# Nanobody design review: a DUF1877 family protein

The surface covered by this nanobody, on a DUF1877 family protein from Paenibacillaceae, was built from helices, adjoining loops and a few strand residues. It mixed acidic side chains with aromatic ones, offering both charge pairing and nonpolar packing.

Target sequence: MSSEMINSSYYVGFEGEPELTLIYENLNDRYELRLWNGYFETLLDCMFEQVTDQSGILYEYSIYEGWYEESPWEIKNIKEAIQLFKSFDATKLTEDRVKVSKNIIATLPALASDIVTFLEQAITNGNRVFIVYE

Starting nanobody (VHH): DVQLVESGGGLVQAGGSLRLSCAASGFTFSNYKMYWGRQAPGKGREWVSGIEPYSGDAAYAKSVKGRFTISRDNAKNTLYLQMNNLKPEDTALYYCARKELGYKGVKYWGQGTQVTVSS

Backbone model:
């Protein structure tokens, strides 16, 4: 039996640090992807360097609105969010550029992929997805 | 120890300008994203503006975009906020902060400098 209702593997080792959670629900289950918000911010910061059109999640992040002002915060355009995280290109990362450890950088490709999978599962089921910041 | 000391606040009439400074010490200033925030009487803290350590790219809250300009001088370990066309609703205690990865709020901030805009 698989009951991966909560995936918190990206938060292990960061207890007491700010947490960011992606959430969707269907009729019977609640699904959560919990991560250290530092991973989320690093991922978004890297994508700022890689994209020219900053809308949705990137825009809200850049002006400290969205989930920082209203939590839970709904991802209005899940397809746009999927395309954003699919656009992440690990080959463009340098730790000197973003001043984060190699361990953080090494984690980002798997995280981006898991975010895409999470969002794809939500949209396939017609679910709404929320970002919770704590 | 991280220290942030703001200066340049004061009383100014609506439409006026002020330039705030934040002197930083106790860390490698040039490696950190830096913020200005403010707290108006009876309100919570509001993020105002931030500036990247390397690119110098700046971002602004909707309420101040076009009127405020953040800048930094890494050689002097100093952060600046140029505030133009000030409005009474800009009245607040202004503080600078060092961005901590993962934190929206401020883990290290200064005592602030008061800006009061009269109508």

All structures and binding changes here came from computation, not measurement. Numbering runs sequentially along each chain rather than following an antibody scheme. Residues belong to the binder unless labelled as the target's, and the parent is the best design at the time.

At the start, CDR3 paired K99 with target E41, laid L101 against target W36 and G38, and hydrogen-bonded to target N37 and E41 through the G102 backbone. Y103 met target E17 and P18, while K104 lay among target Y64, Y68 and Y133. In CDR1, K33 formed a salt bridge with target D45, and Y35 joined framework W47 against target Y64.

## CDR2 and the neighbouring loops

Much tighter binding was computed for N31D + D57N + L101P, which became the parent. In CDR1, N31 had grazed target K99, whereas D31 packed against target V100. In CDR2, D57 had lacked a steady partner, but N57 rested on target F48 and hydrogen-bonded to the backbone of target F48 and V51. An amide can donate hydrogen bonds that a carboxylate cannot, and E52, Y54 and S55 also gained packing nearby. In CDR3, P101 only brushed the patch leucine had covered. This mutant alone could not apportion the credit.

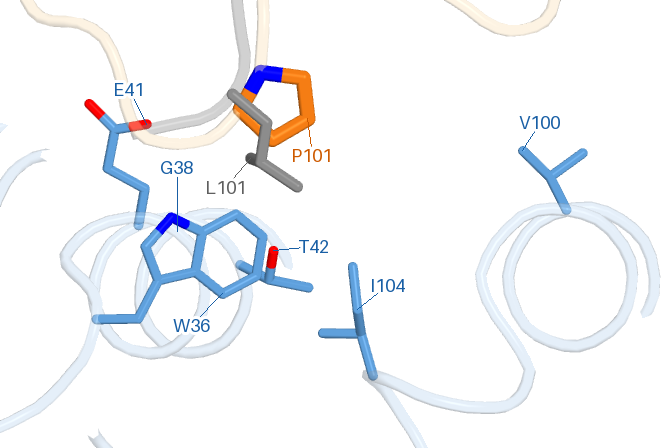
L101P beside target W36, G38 and E41, with the old side chain gray, the new one orange and target residues blue. These views use one predicted model apiece and draw its polar contacts as dashes; the text goes by what most predictions agree on, which may be fewer bonds.

Y35L + Y54H + K99H was predicted to leave the nanobody less able to bind. L35 scarcely reached target Y64, and H54 kept target E49 but lost tyrosine's packing against target D96 and R97. H99 exchanged the salt bridge to target E41 for a hydrogen bond to target D45. Any of these losses could have contributed.

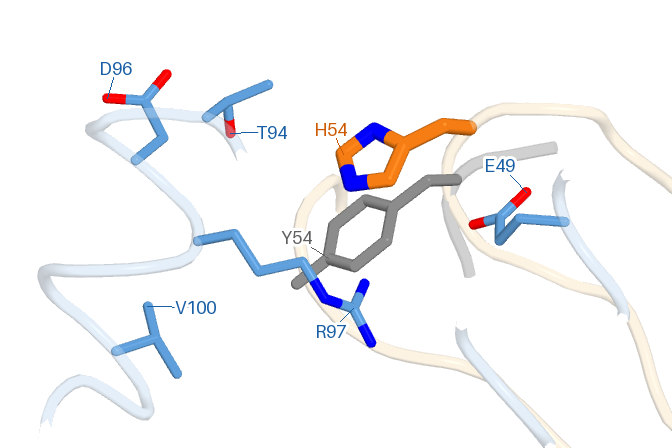
Y54H with target E49, D96, R97 and V100.

In modelled binding, P53Y was a large step backward from the parent. The CDR2 proline had only skimmed target E49 and R97. Tyrosine reached target V98 and K99, but D31, E52 and Y54 each lost a packing contact, suggesting that accommodating the ring displaced its neighbours.

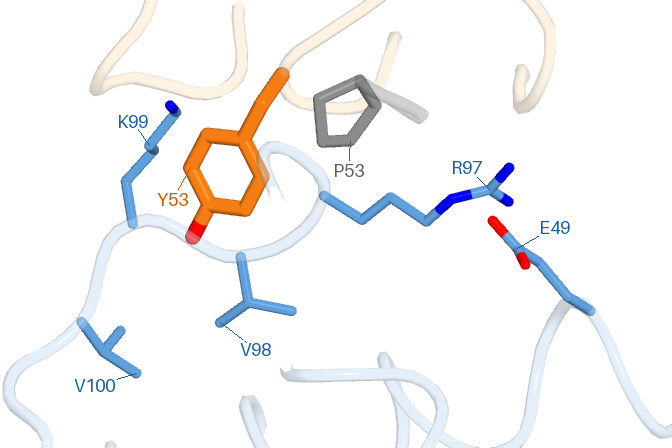
P53Y with target E49, R97, V98 and K99.

Predicted engagement of the target waned sharply with E52K. E52 had packed against target F48 and E49 despite lying near the negative charges of target D45 and E49. Lysine looked complementary on charge alone, yet the mutant could not be placed reliably on the target, leaving no contacts to explain the result.

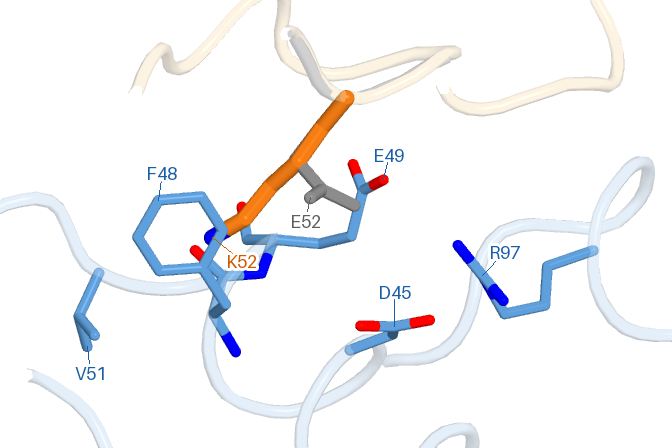
E52K laid onto the parent's pose, near target D45, F48 and E49.

Computation gave much weaker binding for Y54G. Tyrosine had lain against target E49, D96 and R97, whereas glycine hardly reached even target D96. E52, S55 and N57 also lost contacts, so the ring probably helped seat CDR2 as a whole.

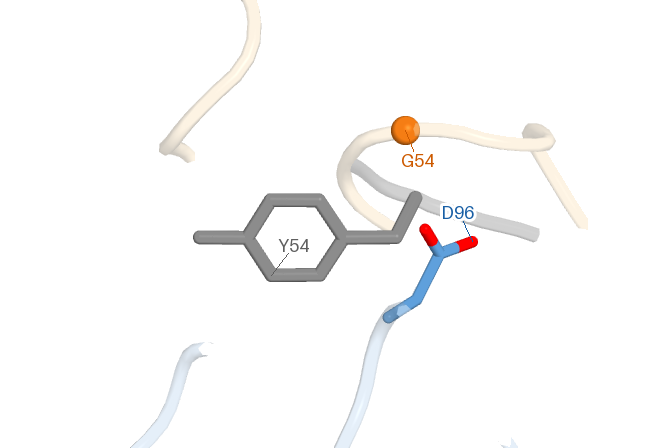
Y54G near target D96, with the old binder laid onto the new pose.

The N57R mutant was expected to bind less well. Arginine preserved both the packing against target F48 and the bonds to the backbone of target F48 and V51. Its own contacts therefore did not explain the decline, although Y54 lost its packing against target E49.

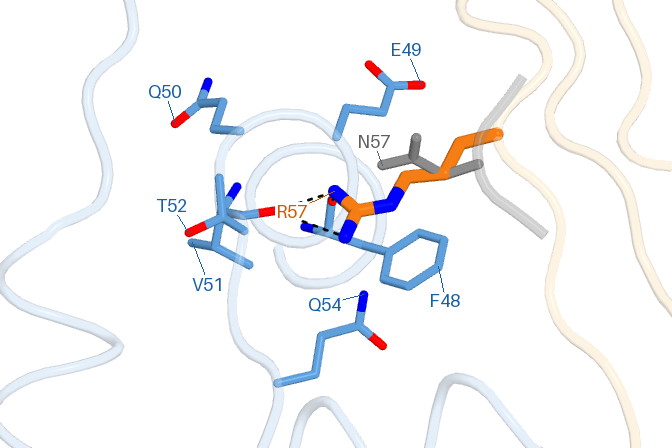
N57R with target F48, E49 and V51.

Y35R was a step backward in predicted binding. Arginine still lay against target Y64 and added a hydrogen bond to it, but N57 lost its bond to target V51, and the K104 backbone its bond to target Y64. A flexible, charged chain may have fitted this CDR1 site less well than a ring.

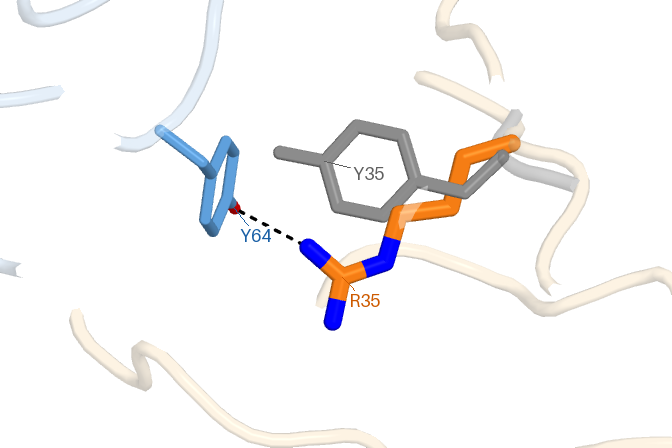
Y35R beside target Y64.

Modelled engagement declined with P53Q. Glutamine replaced proline's glancing contacts with nothing steady, and E52, Y54 and N57 each lost a contact, despite some gains elsewhere. Together with P53Y, this suggested that proline served mainly to shape CDR2.

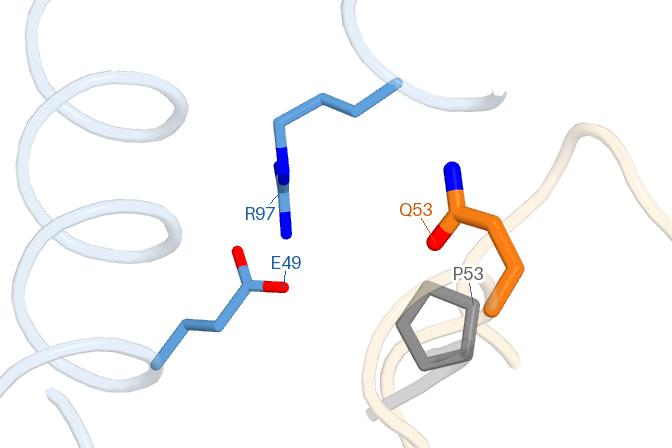
P53Q near target E49 and R97.

## CDR3 against the acidic and aromatic patch

Tighter binding was computed for P101L, which became the parent. Where proline had made only slight contact, the restored leucine packed against target W36 and G38. A branched nonpolar chain plausibly suited the tryptophan and the space beside a glycine. This reversal indicated that the earlier gain had come from N31D, D57N or both, which were carried forward.

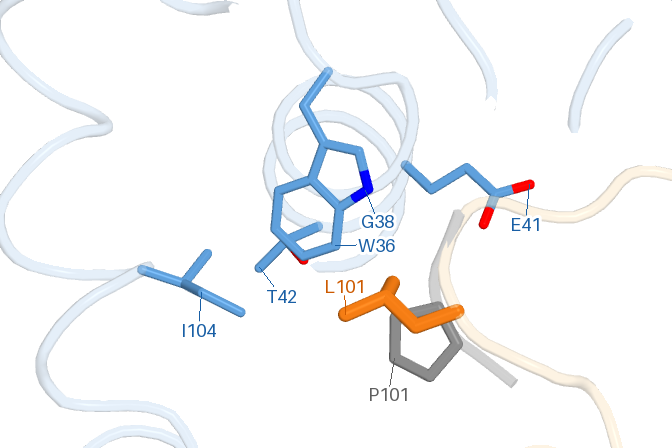
P101L with target W36, G38 and E41.

K99H was predicted to leave the nanobody far less able to bind. Histidine hydrogen-bonded to target E41 and Y64 and packed against the latter, but gave up lysine's salt bridge to target E41. Being shorter and mostly neutral, it apparently could not replace that charge pair.

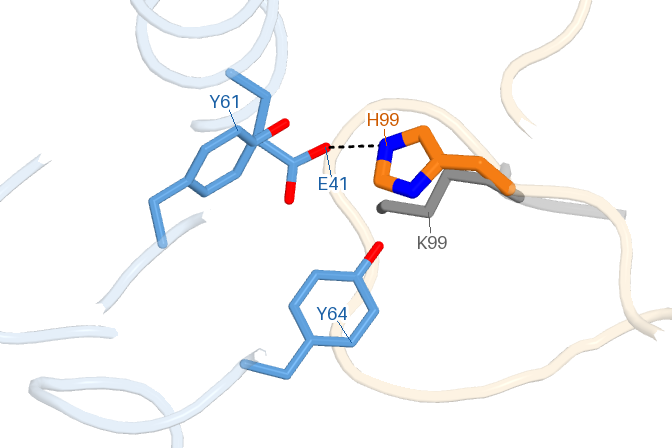
K99H with target E41, Y61 and Y64.

In computed binding, K104G was neither a clear gain nor a clear loss, and the parent was kept. Glycine lost the packing against target Y68 and Y133 and the bond to the target Y68 backbone, but retained the main-chain hydrogen bonds to target Y64 and Y133. The backbone seemed to matter more here than the side chain.

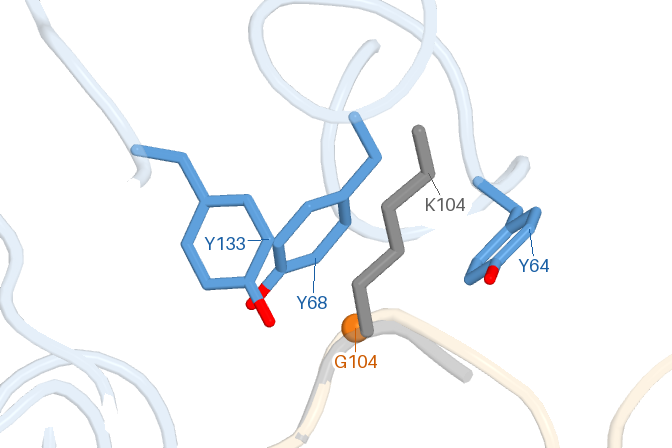
K104G with target Y64, Y68 and Y133.

Predicted engagement fell steeply with A58T + G102R + K104L. T58, like alanine, merely brushed target F48. R102 gained a salt bridge to target E17 and packing against target E17 and W36, but lost glycine's backbone bonds to target N37 and E41. L104 held no steady contact. Losing backbone bonds at both CDR3 positions was a plausible cause, though no mutation was isolated.

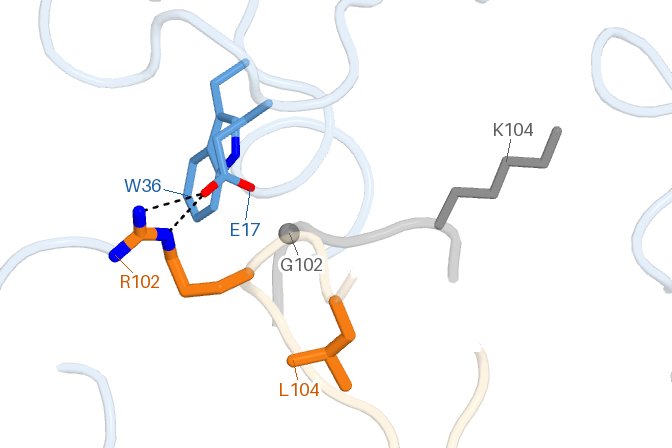
G102R + K104L near target E17 and W36, with the old binder laid onto the new pose.

## Aromatic and charged positions facing the helices

Computation gave tighter binding for Y54F, and it became the parent. Tyrosine had packed against target D96 and R97; phenylalanine kept both and added target V100. Removing the hydroxyl may have let the ring settle closer to that nonpolar side chain, consistent with the cost of removing the ring in Y54G.

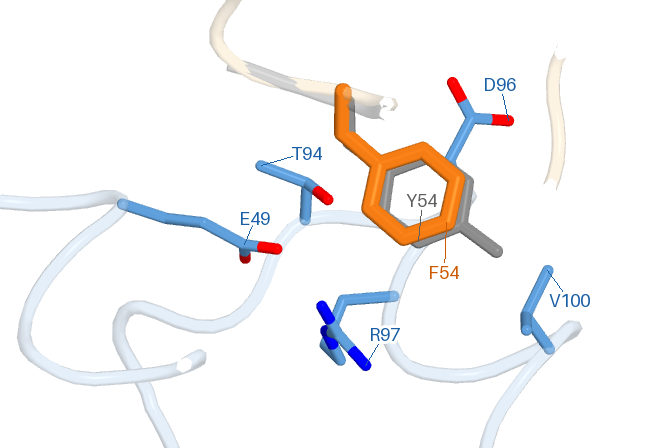
Y54F with target D96, R97 and V100.

The E100Y mutant was expected to be a poorer binder. Both side chains only grazed target E41, so direct contacts explained little. The cost may have been indirect: although hydrogen bonds appeared elsewhere, K33 lost its salt bridge to target D45, as did framework K62 to target E65.

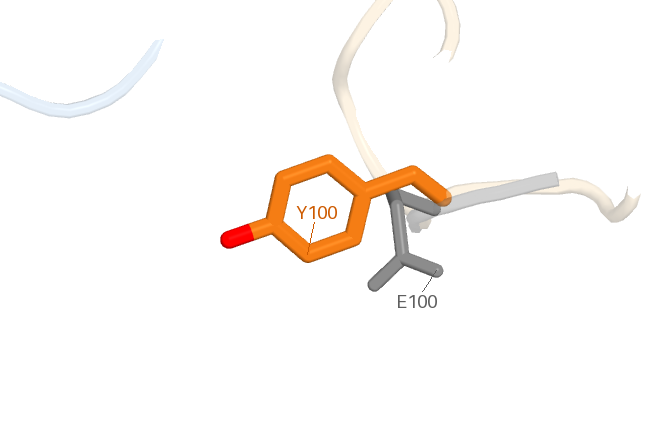
E100Y, with no target residue close enough to be drawn.

E52R was a setback in modelled binding. Arginine kept the packing against target F48 and turned the like-charge approach to target D45 into a salt bridge. However, S55 left target E49, A59 left target S62, and N57 lost its bond to the target F48 backbone. As perhaps with lysine, a long basic chain seemed to disturb CDR2 more than its charge helped.

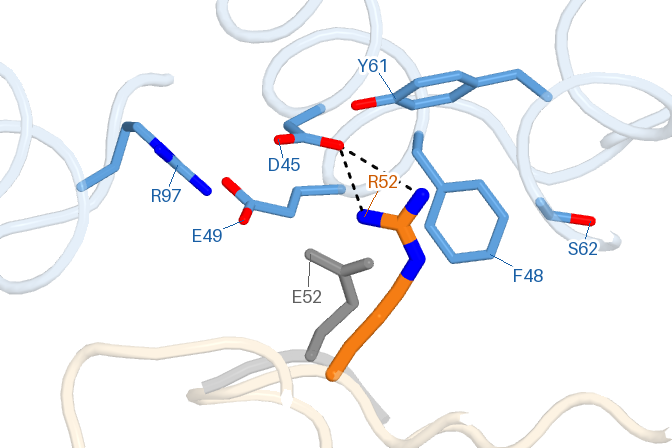
E52R with target D45, F48, E49 and S62.

## Loop backbones and the packing around them

Computed engagement waned greatly with L101G + Y103F + K104G. G101 lost leucine's hold on target W36 and G38. F103 lay against target E17 without tyrosine's hydrogen bond, and G104 kept only faint contacts. Since K104G alone had been tolerated in an earlier parent, suspicion fell on the other mutations, or on the combined flexibility of the added glycines.

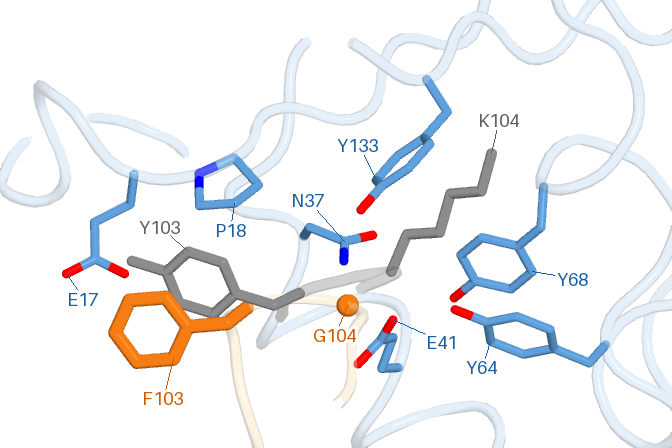
Y103F + K104G with target E17, P18, Y64, Y68 and Y133.

Weaker binding was computed for D31L + Y35L + N57F. L31 maintained the contact with target V100, but L35 again fell short of packing against target Y64. F57 spread across target F48, Q54 and S62 while forfeiting the bond to the target F48 backbone. K33 also lost its salt bridge. The added nonpolar contact apparently did not repay these losses, whose shares remained unresolved.

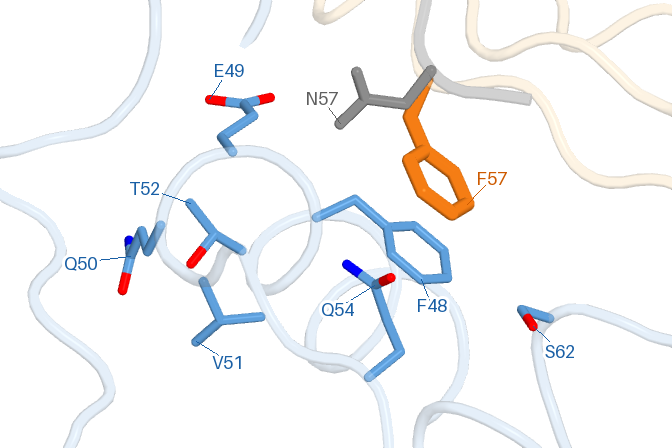
N57F with target F48, Q54 and S62.

G102K was predicted to reduce the nanobody's ability to bind. Lysine packed against target E17, but glycine's backbone bonds to target N37 and E41 disappeared, along with Y103's hydrogen bond to target E17 and packing against target P18. The same backbone bonds had vanished in the R102 mutant, suggesting that a long side chain prevented this close approach.

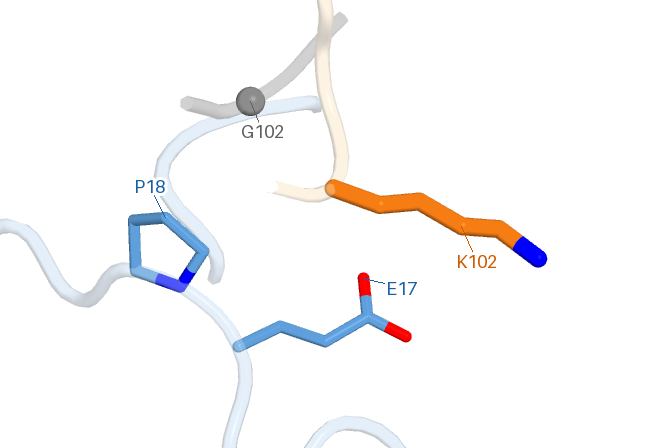
G102K near target E17 and P18, with the old binder laid onto the new pose.

## The interface as a whole

The best design was the Y54F mutant, which carried N31D + D57N + Y54F relative to the start and was predicted to bind far better than it.

Final nanobody: DVQLVESGGGLVQAGGSLRLSCAASGFTFSDYKMYWGRQAPGKGREWVSGIEPFSGNAAYAKSVKGRFTISRDNAKNTLYLQMNNLKPEDTALYYCARKELGYKGVKYWGQGTQVTVSS

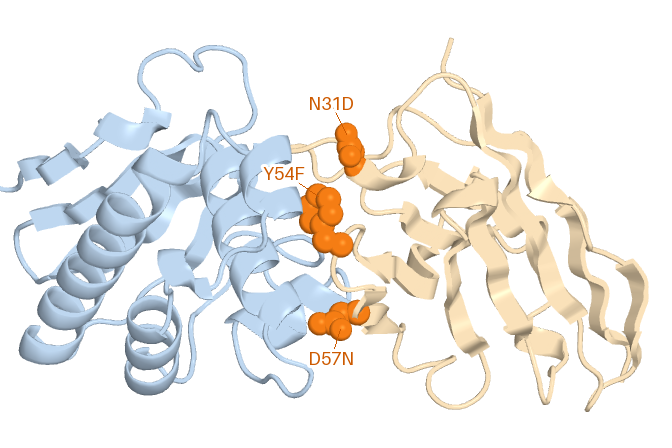
The final complex, with the target pale blue, the binder pale orange and side chains that differ from the start as orange spheres.

In CDR3, the predictions favored lysine at 99 to pair with target E41, leucine at 101 against target W36 and G38, and glycine at 102 for backbone bonds to target N37 and E41. Position 104 could lose its side chain while its backbone bonds survived.

In CDR2, they favored proline at 53, phenylalanine at 54 against target D96, R97 and V100, and a small neutral hydrogen-bond donor, asparagine, at 57 beside target F48. In CDR1, tyrosine at 35 suited target Y64. The contributions of D31 and N57 were never separated, and K33 and Y103 were never tested alone.

The predictions argued against long basic residues at 52, 57 and 102, even on this acidic surface, and against tyrosine at 53 or 100. A new contact generally failed to improve predicted binding when it cost the loops their established salt bridges or backbone hydrogen bonds.